The target was a shikimate kinase from Fulvivirga, an enzyme that phosphorylates shikimate on the way to the aromatic amino acids. The binder was a nanobody, numbered here sequentially along its chain rather than by an antibody scheme.

Target sequence: MRLPDKVILIGMPGSGKTTLGKQIAESLSLPFFDLDSIIESSAGKSIKSIFEDEGEEYFRKVESEAVKKFLSDHSKFIMSSGGGTPCFFDNMDRMVEVATVVFIDVPETTLVDRLHTTNITERPLLSGVGLTEKIKNTLYKRRVFYEKAHFTITGTNISSSEVMRLLEKEA

Starting nanobody: QVQLVESGGGLVQSGDSLRLSCTASGRPISLFRTGWYRQAPGKRRELVADINFARIIYYADSVKGRFTISRDNTKDTVYLQMNSLKPEDTAVYYCNADNGYDFEGYWGKGTQVTVSS

Structure prediction before any mutation:
């Protein structure tokens, strides 16, 4: 069976998309791309800085243009998208038309644990009590978009081998 | 550097209305997803309502039809109109603003709402 050569990983922040994407790309000898890193390189500043300076509406427009350009410029890839990328404009429609889209569905409790740890190590937690509810509500709102993916893999510790086996079975 | 100041809380009777306001300073409120959370004694802080940059609104099931969130970008203020208040609505109400990307955000100090029977 032939594995696809255009794969996009989607899912919440903390799902491990970037790590999985790098591992899959190495295994398949395909180039790996992180959409957020592409946006940051093009803008010359971090996504956090883009939001602080310009706001979410501006960022989502820049993100949508980056999706269009990426899909036009690349013929083989493993790409990890941003957590919100599938949820705005026609981004999800474009991605599913061009590539095999896989939703990395990590339970919210695991997402909370991973993101809480990041917040502790990078900044003081002043609102840690609210983090669980923010993640829960965000995932609830986004799930309808994520489930438009060709494939969904659910689990706490999803391996690149599991993703590749799924892609092979469904090819 | 966003500072959020809530106002409009108080003691009211069941069936009454209150309007909460949250005014942002330091940055325009339009840059954020903004909303209201509440925390009753001994309970977790829960989302009541939020509104994003595209004016897409979410309400918790417990408040649908009774509460209305709105935002005035020219005054940098988000509002929560609370109608048909019940004793179960008693809580500290917190304003929140976050960037919508990585859950990094800001909280106000809260305003007490107490609904007596």
């Amino acid at each position: 069976m032939r594995l696809p050569d255009k794969v996009i990983l989607i899912g919440m922040p903390g799902s491990g998309k970037t790590t999985l994407g790098k591992q899959i790309a190495e295994s398949l000898s395909l180039p790996f791309f992180d959409l957020d890193s592409i946006i940051e390189s093009s803008a010359g500043k971090s996504i956090k800085s883009i939001f602080e300076d310009e706001g979410e509406e501006y960022f989502r427009k820049v993100e949508s243009e980056a999706v269009k350009k990426f899909l036009s410029d690349h013929s083989k890839f493993i790409m990890s998208s941003g957590g919100g990328t599938p949820c705005f404009f026609d981004n999800m429609d474009r991605m599913v038309e061009v590539a095999t889209v896989v939703f990395i569905d990590v339970p919210e409790t695991t997402l909370v644990d991973r993101l809480h740890t990041t917040n502790i190590t990078e900044r003081p937690l002043l609102s840690g009590v609210g983090l669980t509810e923010k993640i829960k509500n965000t995932l609830y709102k986004r799930r309808v978009f994520y489930e438009k993916a060709h494939f969904t893999i659910t689990g706490t510790n999803i391996s690149s081998s599991e993703v590749m086996r799924l892609l092979e079975k469904e090819a | 550097q966003v500072q959020l100041v809530e106002s409009g809380g108080g003691l009211v009777q069941s069936g009454d209305s209150l309007r909460l306001s949250c005014t942002a300073s330091g940055r325009p409120i339009s840059l954020f997803r903004t909303g209201w959370y509440r925390q009753a004694p001994g309970k977790r802080r829960e989302l009541v309502a939020d509104i994003n940059f595209a004016r897409i609104i979410y309400y918790a099931d417990s408040v649908k039809g009774r509460f209305t969130i709105s935002r005035d970008n020219t005054k940098d203020t988000v509002y929560l109109q609370m109608n048909s208040l019940k004793p179960e609505d008693t809580a500290v109400y917190y304003c929140n603003a976050d960037n919508g990307y990585d859950f990094e955000g800001y909280w106000g100090k809260g305003t007490q709402v107490t609904v007596s029977s």

The site was mostly helical. On one side lay the target's acidic stretch from E52 to E57, with F51 and F88 nearby. On the other, a helix presented K134, N137, T138 and K141, beside a hydrophobic patch of L115, L131 and I135. All structures and binding changes described here were computational predictions, not experimental observations. Each variant was built on and compared with the template, meaning the best design up to that point.

## Variant 1: D50L

D50L was predicted to render the binder much less potent at binding than the template. In CDR2, D50 had formed a salt bridge with the target's K141. Leucine is similar in size but offers a lysine no charge, which probably explained the loss, although the variant gave no reliable pose to inspect. The replacement was dropped.

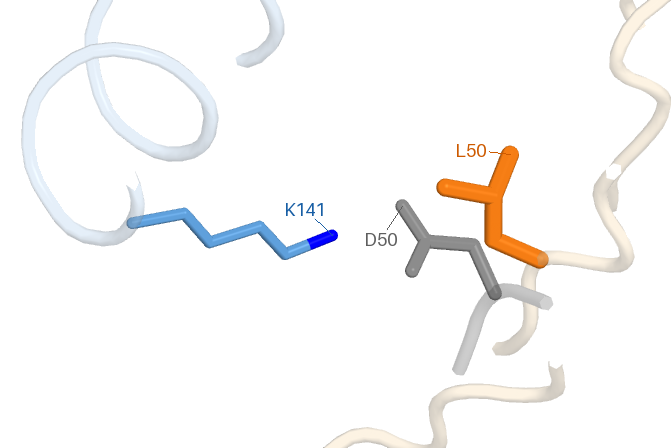
D50L beside the target's K141, with the old side chain in gray, the new one in orange and target residues in blue. In every panel, a dashed line is a polar contact in that particular model; only those that persist from model to model count as bonds in the text.

## Variant 2: D98I

D98I, in CDR3, was a predicted loss for binding and was not kept. The aspartate had only grazed the target's K134, and the isoleucine could not be placed with confidence. So slight a contact explained little, though an acid near a lysine can help even at a distance.

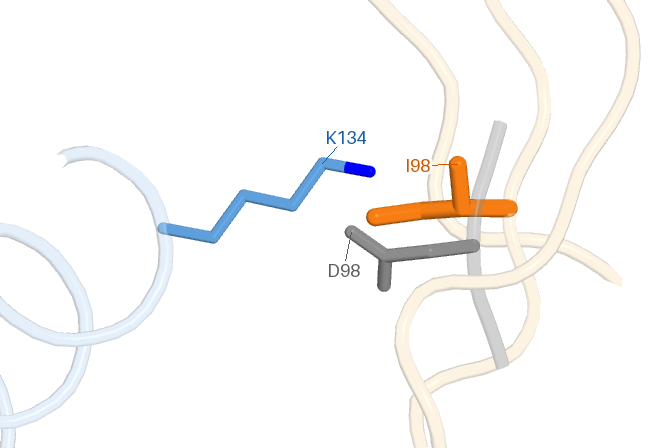
D98I with the target's K134.

## Variant 3: D50G and N99K

The computed binding call for D50G with N99K was a large loss, and both were discarded. Glycine removed the acid that paired with the target's K141, while lysine displaced a CDR3 asparagine that had rested against the target's F51. No dependable complex emerged. The result echoed D50L, but the share due to N99K could not be separated.

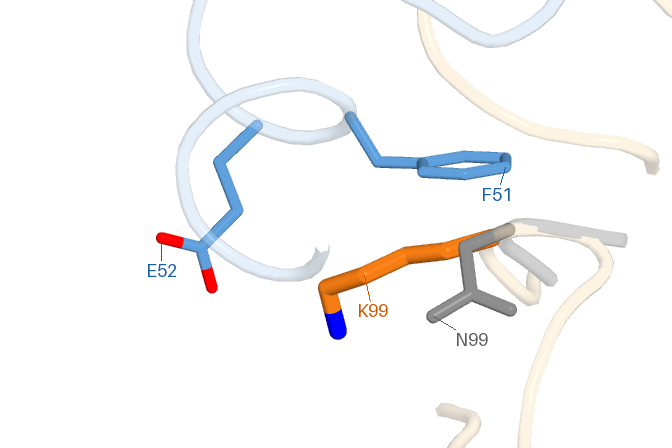
N99K near the target's F51 and E52.

## Variant 4: G100Y

G100Y was expected to leave the binder less potent at binding, so the template stood. This CDR3 glycine had lain in glancing contact with the target's F51, E56, R60 and R142. A tyrosine ring may have been hard to fit among them, but the pose was too uncertain to show a clash.

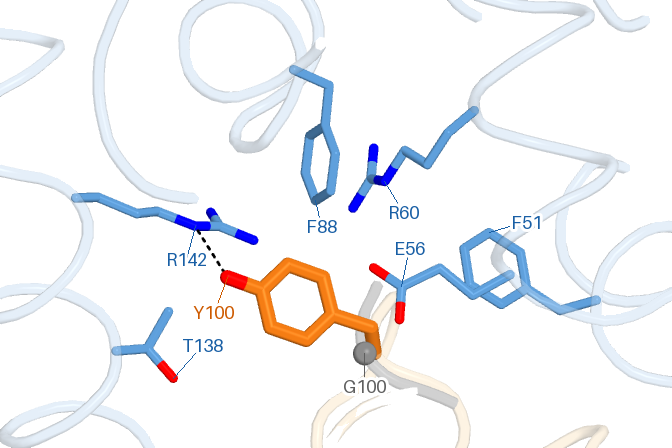
G100Y among the target's F51, E56, R60 and R142.

## Variant 5: F53L

F53L was modelled as a loss for binding and was set aside. The CDR2 phenylalanine had packed against the target's F88 and along E56, E57 and R60. Leucine yielded no convincing pose. It stayed hydrophobic, so the likely missing ingredient was the broad, flat ring, which suits both an aromatic neighbour and an arginine.

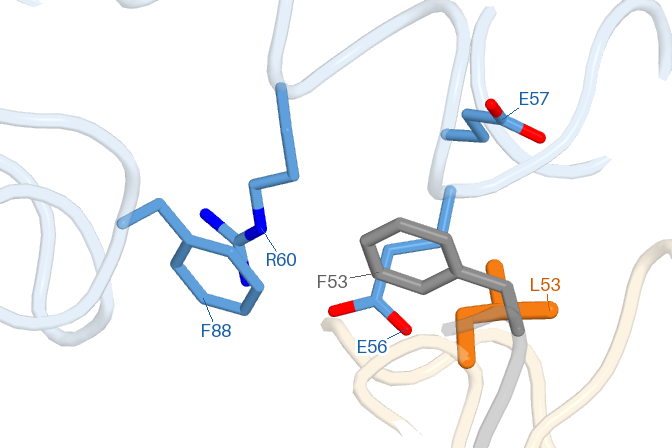
F53L against the target's E56, E57, R60 and F88.

## Variant 6: D50S and F53L

For D50S with F53L, the predicted call was a large loss, and neither was retained. The pair removed both the salt bridge to the target's K141 and the ring against its F88, leaving the complex poorly defined. Because F53L alone had cost less, D50S probably added damage, suggesting that a neutral hydroxyl could not stand in for the carboxylate.

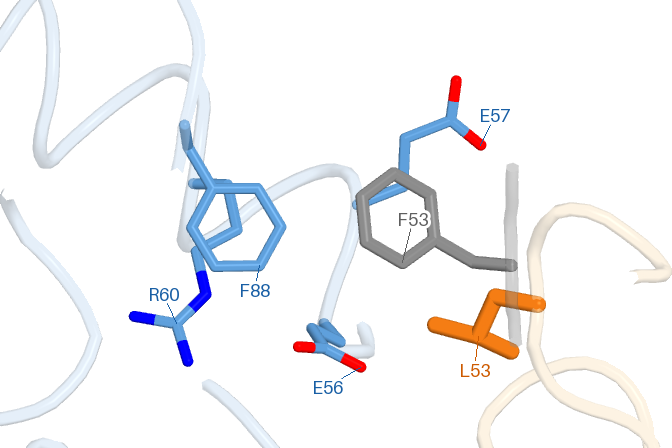
F53L, from the double replacement, with the target's E56, E57, R60 and F88.

## Variant 7: G100I

G100I was predicted to leave the binder about as potent at binding as the template, and was not adopted. Where glycine had hardly reached the target, isoleucine packed against its F51 and T138. The position evidently had room for a branched aliphatic side chain, though tyrosine had fared poorly. Why the extra packing brought no gain was unclear.

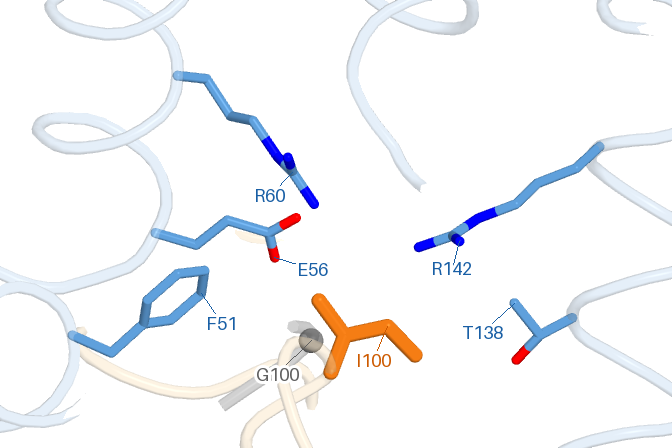
G100I with the target's F51, E56, R60, T138 and R142.

## Variant 8: F53K

F53K was a large predicted loss for binding and was rejected. A lysine might have seemed a match for the target's E56 and E57, but the phenylalanine had also lain against R60 and F88, and no trustworthy pose remained without it. Lysine fared worse than leucine, perhaps because it gave up the ring and also brought positive charge near R60.

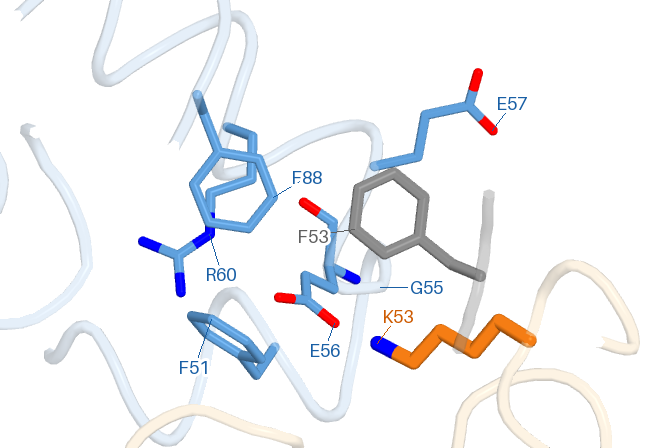
F53K near the target's E56, E57, R60 and F88.

## Variant 9: N52E

The computed call for N52E was a gain, and this variant became the template. The CDR2 asparagine had made no lasting contact, whereas the glutamate joined D50 in forming a salt bridge to the target's K141. That apparently outweighed its closeness to the target's like-charged E56. Elsewhere, the binder's R33 gained a hydrogen bond to T138, its F53 reached F89, and its I56 packed against F88.

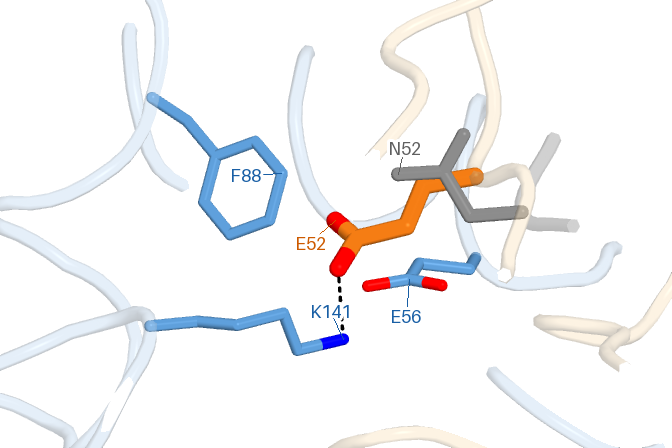
N52E with the target's E56, F88 and K141.

## Variant 10: L31Y

L31Y was expected to make the binder more potent at binding, and it joined N52E in the template. In CDR1, leucine had touched the target's E54 and G55. Tyrosine spread along the target from E52 to G55, hydrogen-bonded to the backbone of D53, and made a main-chain hydrogen bond with E56. A ring with a polar tip plausibly suited this exposed turn. The binder's D50 and Y58 also picked up contacts with the target's N137, while its W107 left K134.

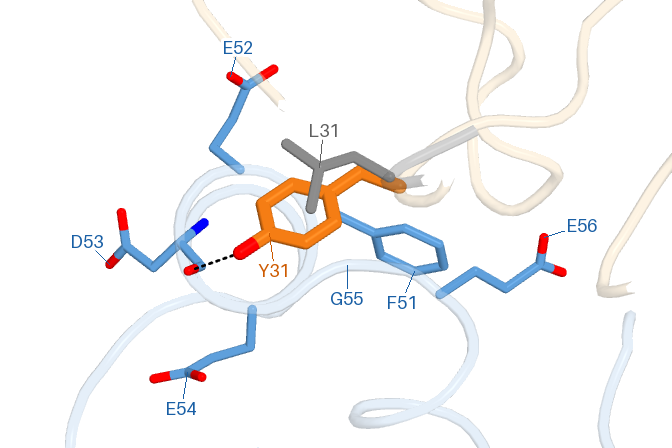
L31Y along the target's F51 to E56.

## Variant 11: F103W

F103W was a predicted loss for binding and went no further. The CDR3 phenylalanine had packed against the target's L115, L131, K134, I135 and T138. Tryptophan reached M12 but gave up L131 and K134, suggesting that the larger ring sat differently in the patch. The binder's E104 also came close to the target's E52, an unfavourable meeting of acids.

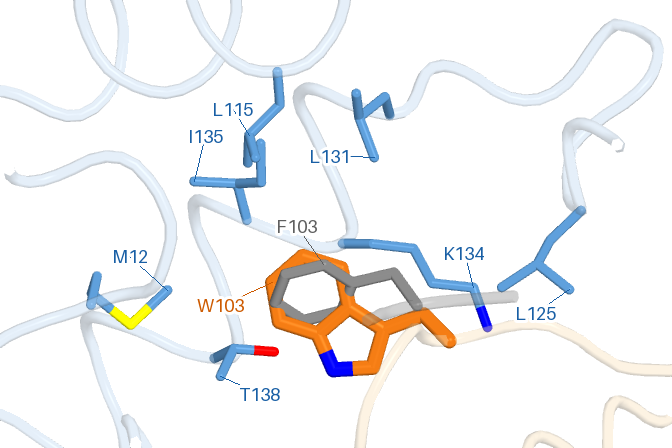
F103W among the target's M12, L115, L131, K134, I135 and T138.

## Variant 12: G105I

The modelled call for G105I was a loss, so the CDR3 glycine stayed. It had made no persistent contact, and isoleucine added packing against the target's K134. However, the binder's R33 now lay near the target's K134 and R142, and its D50 and Y58 lost their contacts with N137. These shifts may have outweighed both the packing and a new salt bridge from the binder's R44 to E133.

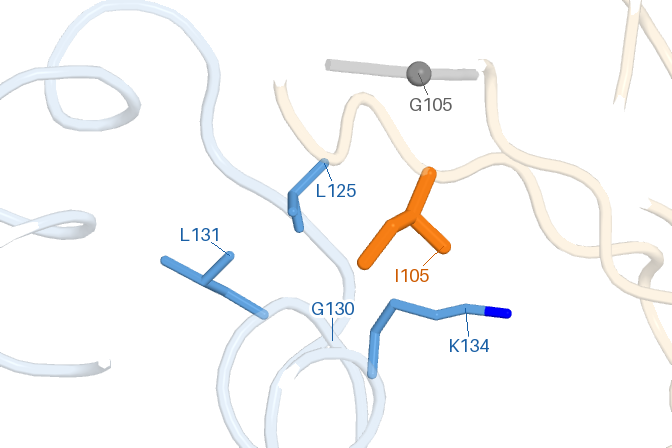
G105I near the target's L125, G130, L131 and K134.

## Variant 13: R33N

R33N was predicted to render the binder less potent at binding and was not carried forward. The CDR1 arginine had hydrogen-bonded to the target's T138 while sitting uncomfortably near K141. Asparagine removed that repulsion but bonded to the target's E56 instead. Arginine's reach to T138 may have been worth more than the relief of charge.

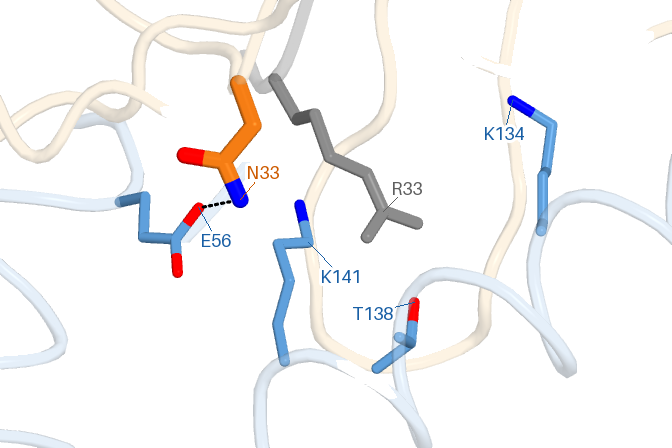
R33N with the target's E56, K134, T138 and K141.

## Variant 14: D98E and F103Y

Together, D98E and F103Y were a computed loss for binding, and the template was unchanged. By now the binder's D98 both packed against the target's K134 and formed a salt bridge with it; glutamate kept only the bridge. Tyrosine at 103 gained a backbone hydrogen bond to K134 but lost the target's T138, and its hydroxyl may have suited the hydrophobic patch poorly. Neither replacement could be blamed alone.

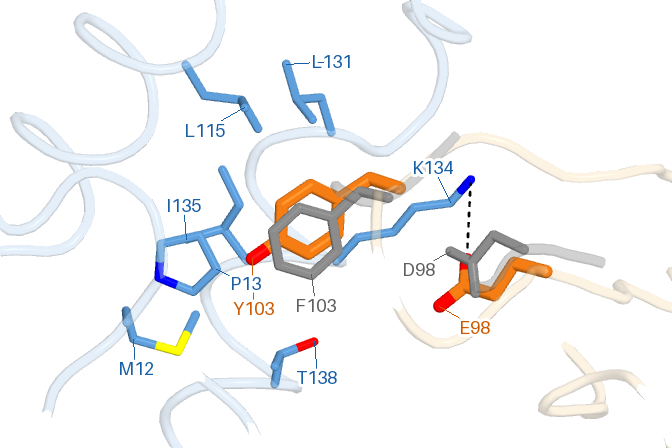
F103Y and D98E with the target's L115, L131, K134, I135 and T138.

## Variant 15: Y31R

The predicted call for Y31R was a loss, and the tyrosine was retained. Arginine preserved the hydrogen bonds to the target's backbone at D53 and E56, but no longer packed against its E52 and D53, and it formed no salt bridge despite the surrounding acids. The binder's D98 also stopped packing against K134. As with leucine, narrower coverage of the turn seemed the likeliest shortcoming.

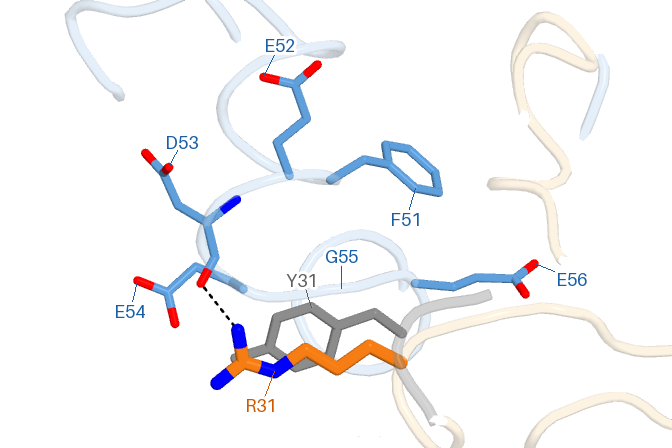
Y31R along the target's F51 to E56.

## Variant 16: I56F and Y58Q

I56F with Y58Q was expected to make the binder more potent at binding, and both CDR2 replacements were kept. The isoleucine had touched the target's F88 but only brushed K141. Phenylalanine packed against C87, F88, K141 and F145, a plausible seat for a ring, and made a backbone hydrogen bond to K141. At 58, tyrosine had leaned on the target's N137; glutamine packed against N137 and K141 and hydrogen-bonded to the N137 backbone.

The binder's framework residues Y37 and L47 also gained contacts with the target's E133, and its R33 no longer crowded K141, though D50 lost its hydrogen bond to N137. The credit could not be divided between the replacements.

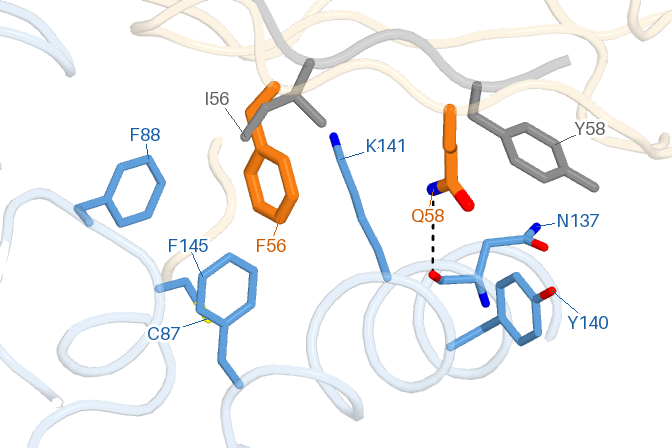
I56F and Y58Q with the target's C87, F88, N137, Y140, K141 and F145.

## What the target favoured

The best design carried L31Y, N52E, I56F and Y58Q. It was predicted to bind far better than the starting nanobody, with a confidently modelled interface.

Final nanobody: QVQLVESGGGLVQSGDSLRLSCTASGRPISYFRTGWYRQAPGKRRELVADIEFARFIQYADSVKGRFTISRDNTKDTVYLQMNSLKPEDTAVYYCNADNGYDFEGYWGKGTQVTVSS

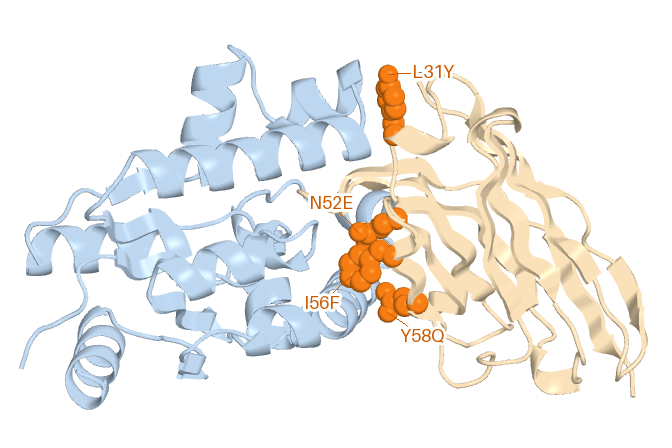
The final complex, with the target in pale blue, the binder in pale orange and side chains that differ from the start as orange spheres.

The predictions favoured acids facing the target's lysines: the binder's D50 and E52 at K141, and D98 at K134. Every variant lacking D50 suffered a large predicted loss. They also favoured fitted rings, with the binder's F53 against F88 and R60, F103 on the patch around L131 and I135, and Y31 along the acidic turn. F56 and Q58 were supported only as a pair, and arginine, which reached the target's T138, was preferred to asparagine at binder position 33.

The predictions argued against removing those acids, trading the rings at 31 and 53 for positive side chains merely because acids lay nearby, and shrinking F53 or enlarging F103. Filling the binder's glycines at 100 and 105 was neutral at best, even when it added contacts.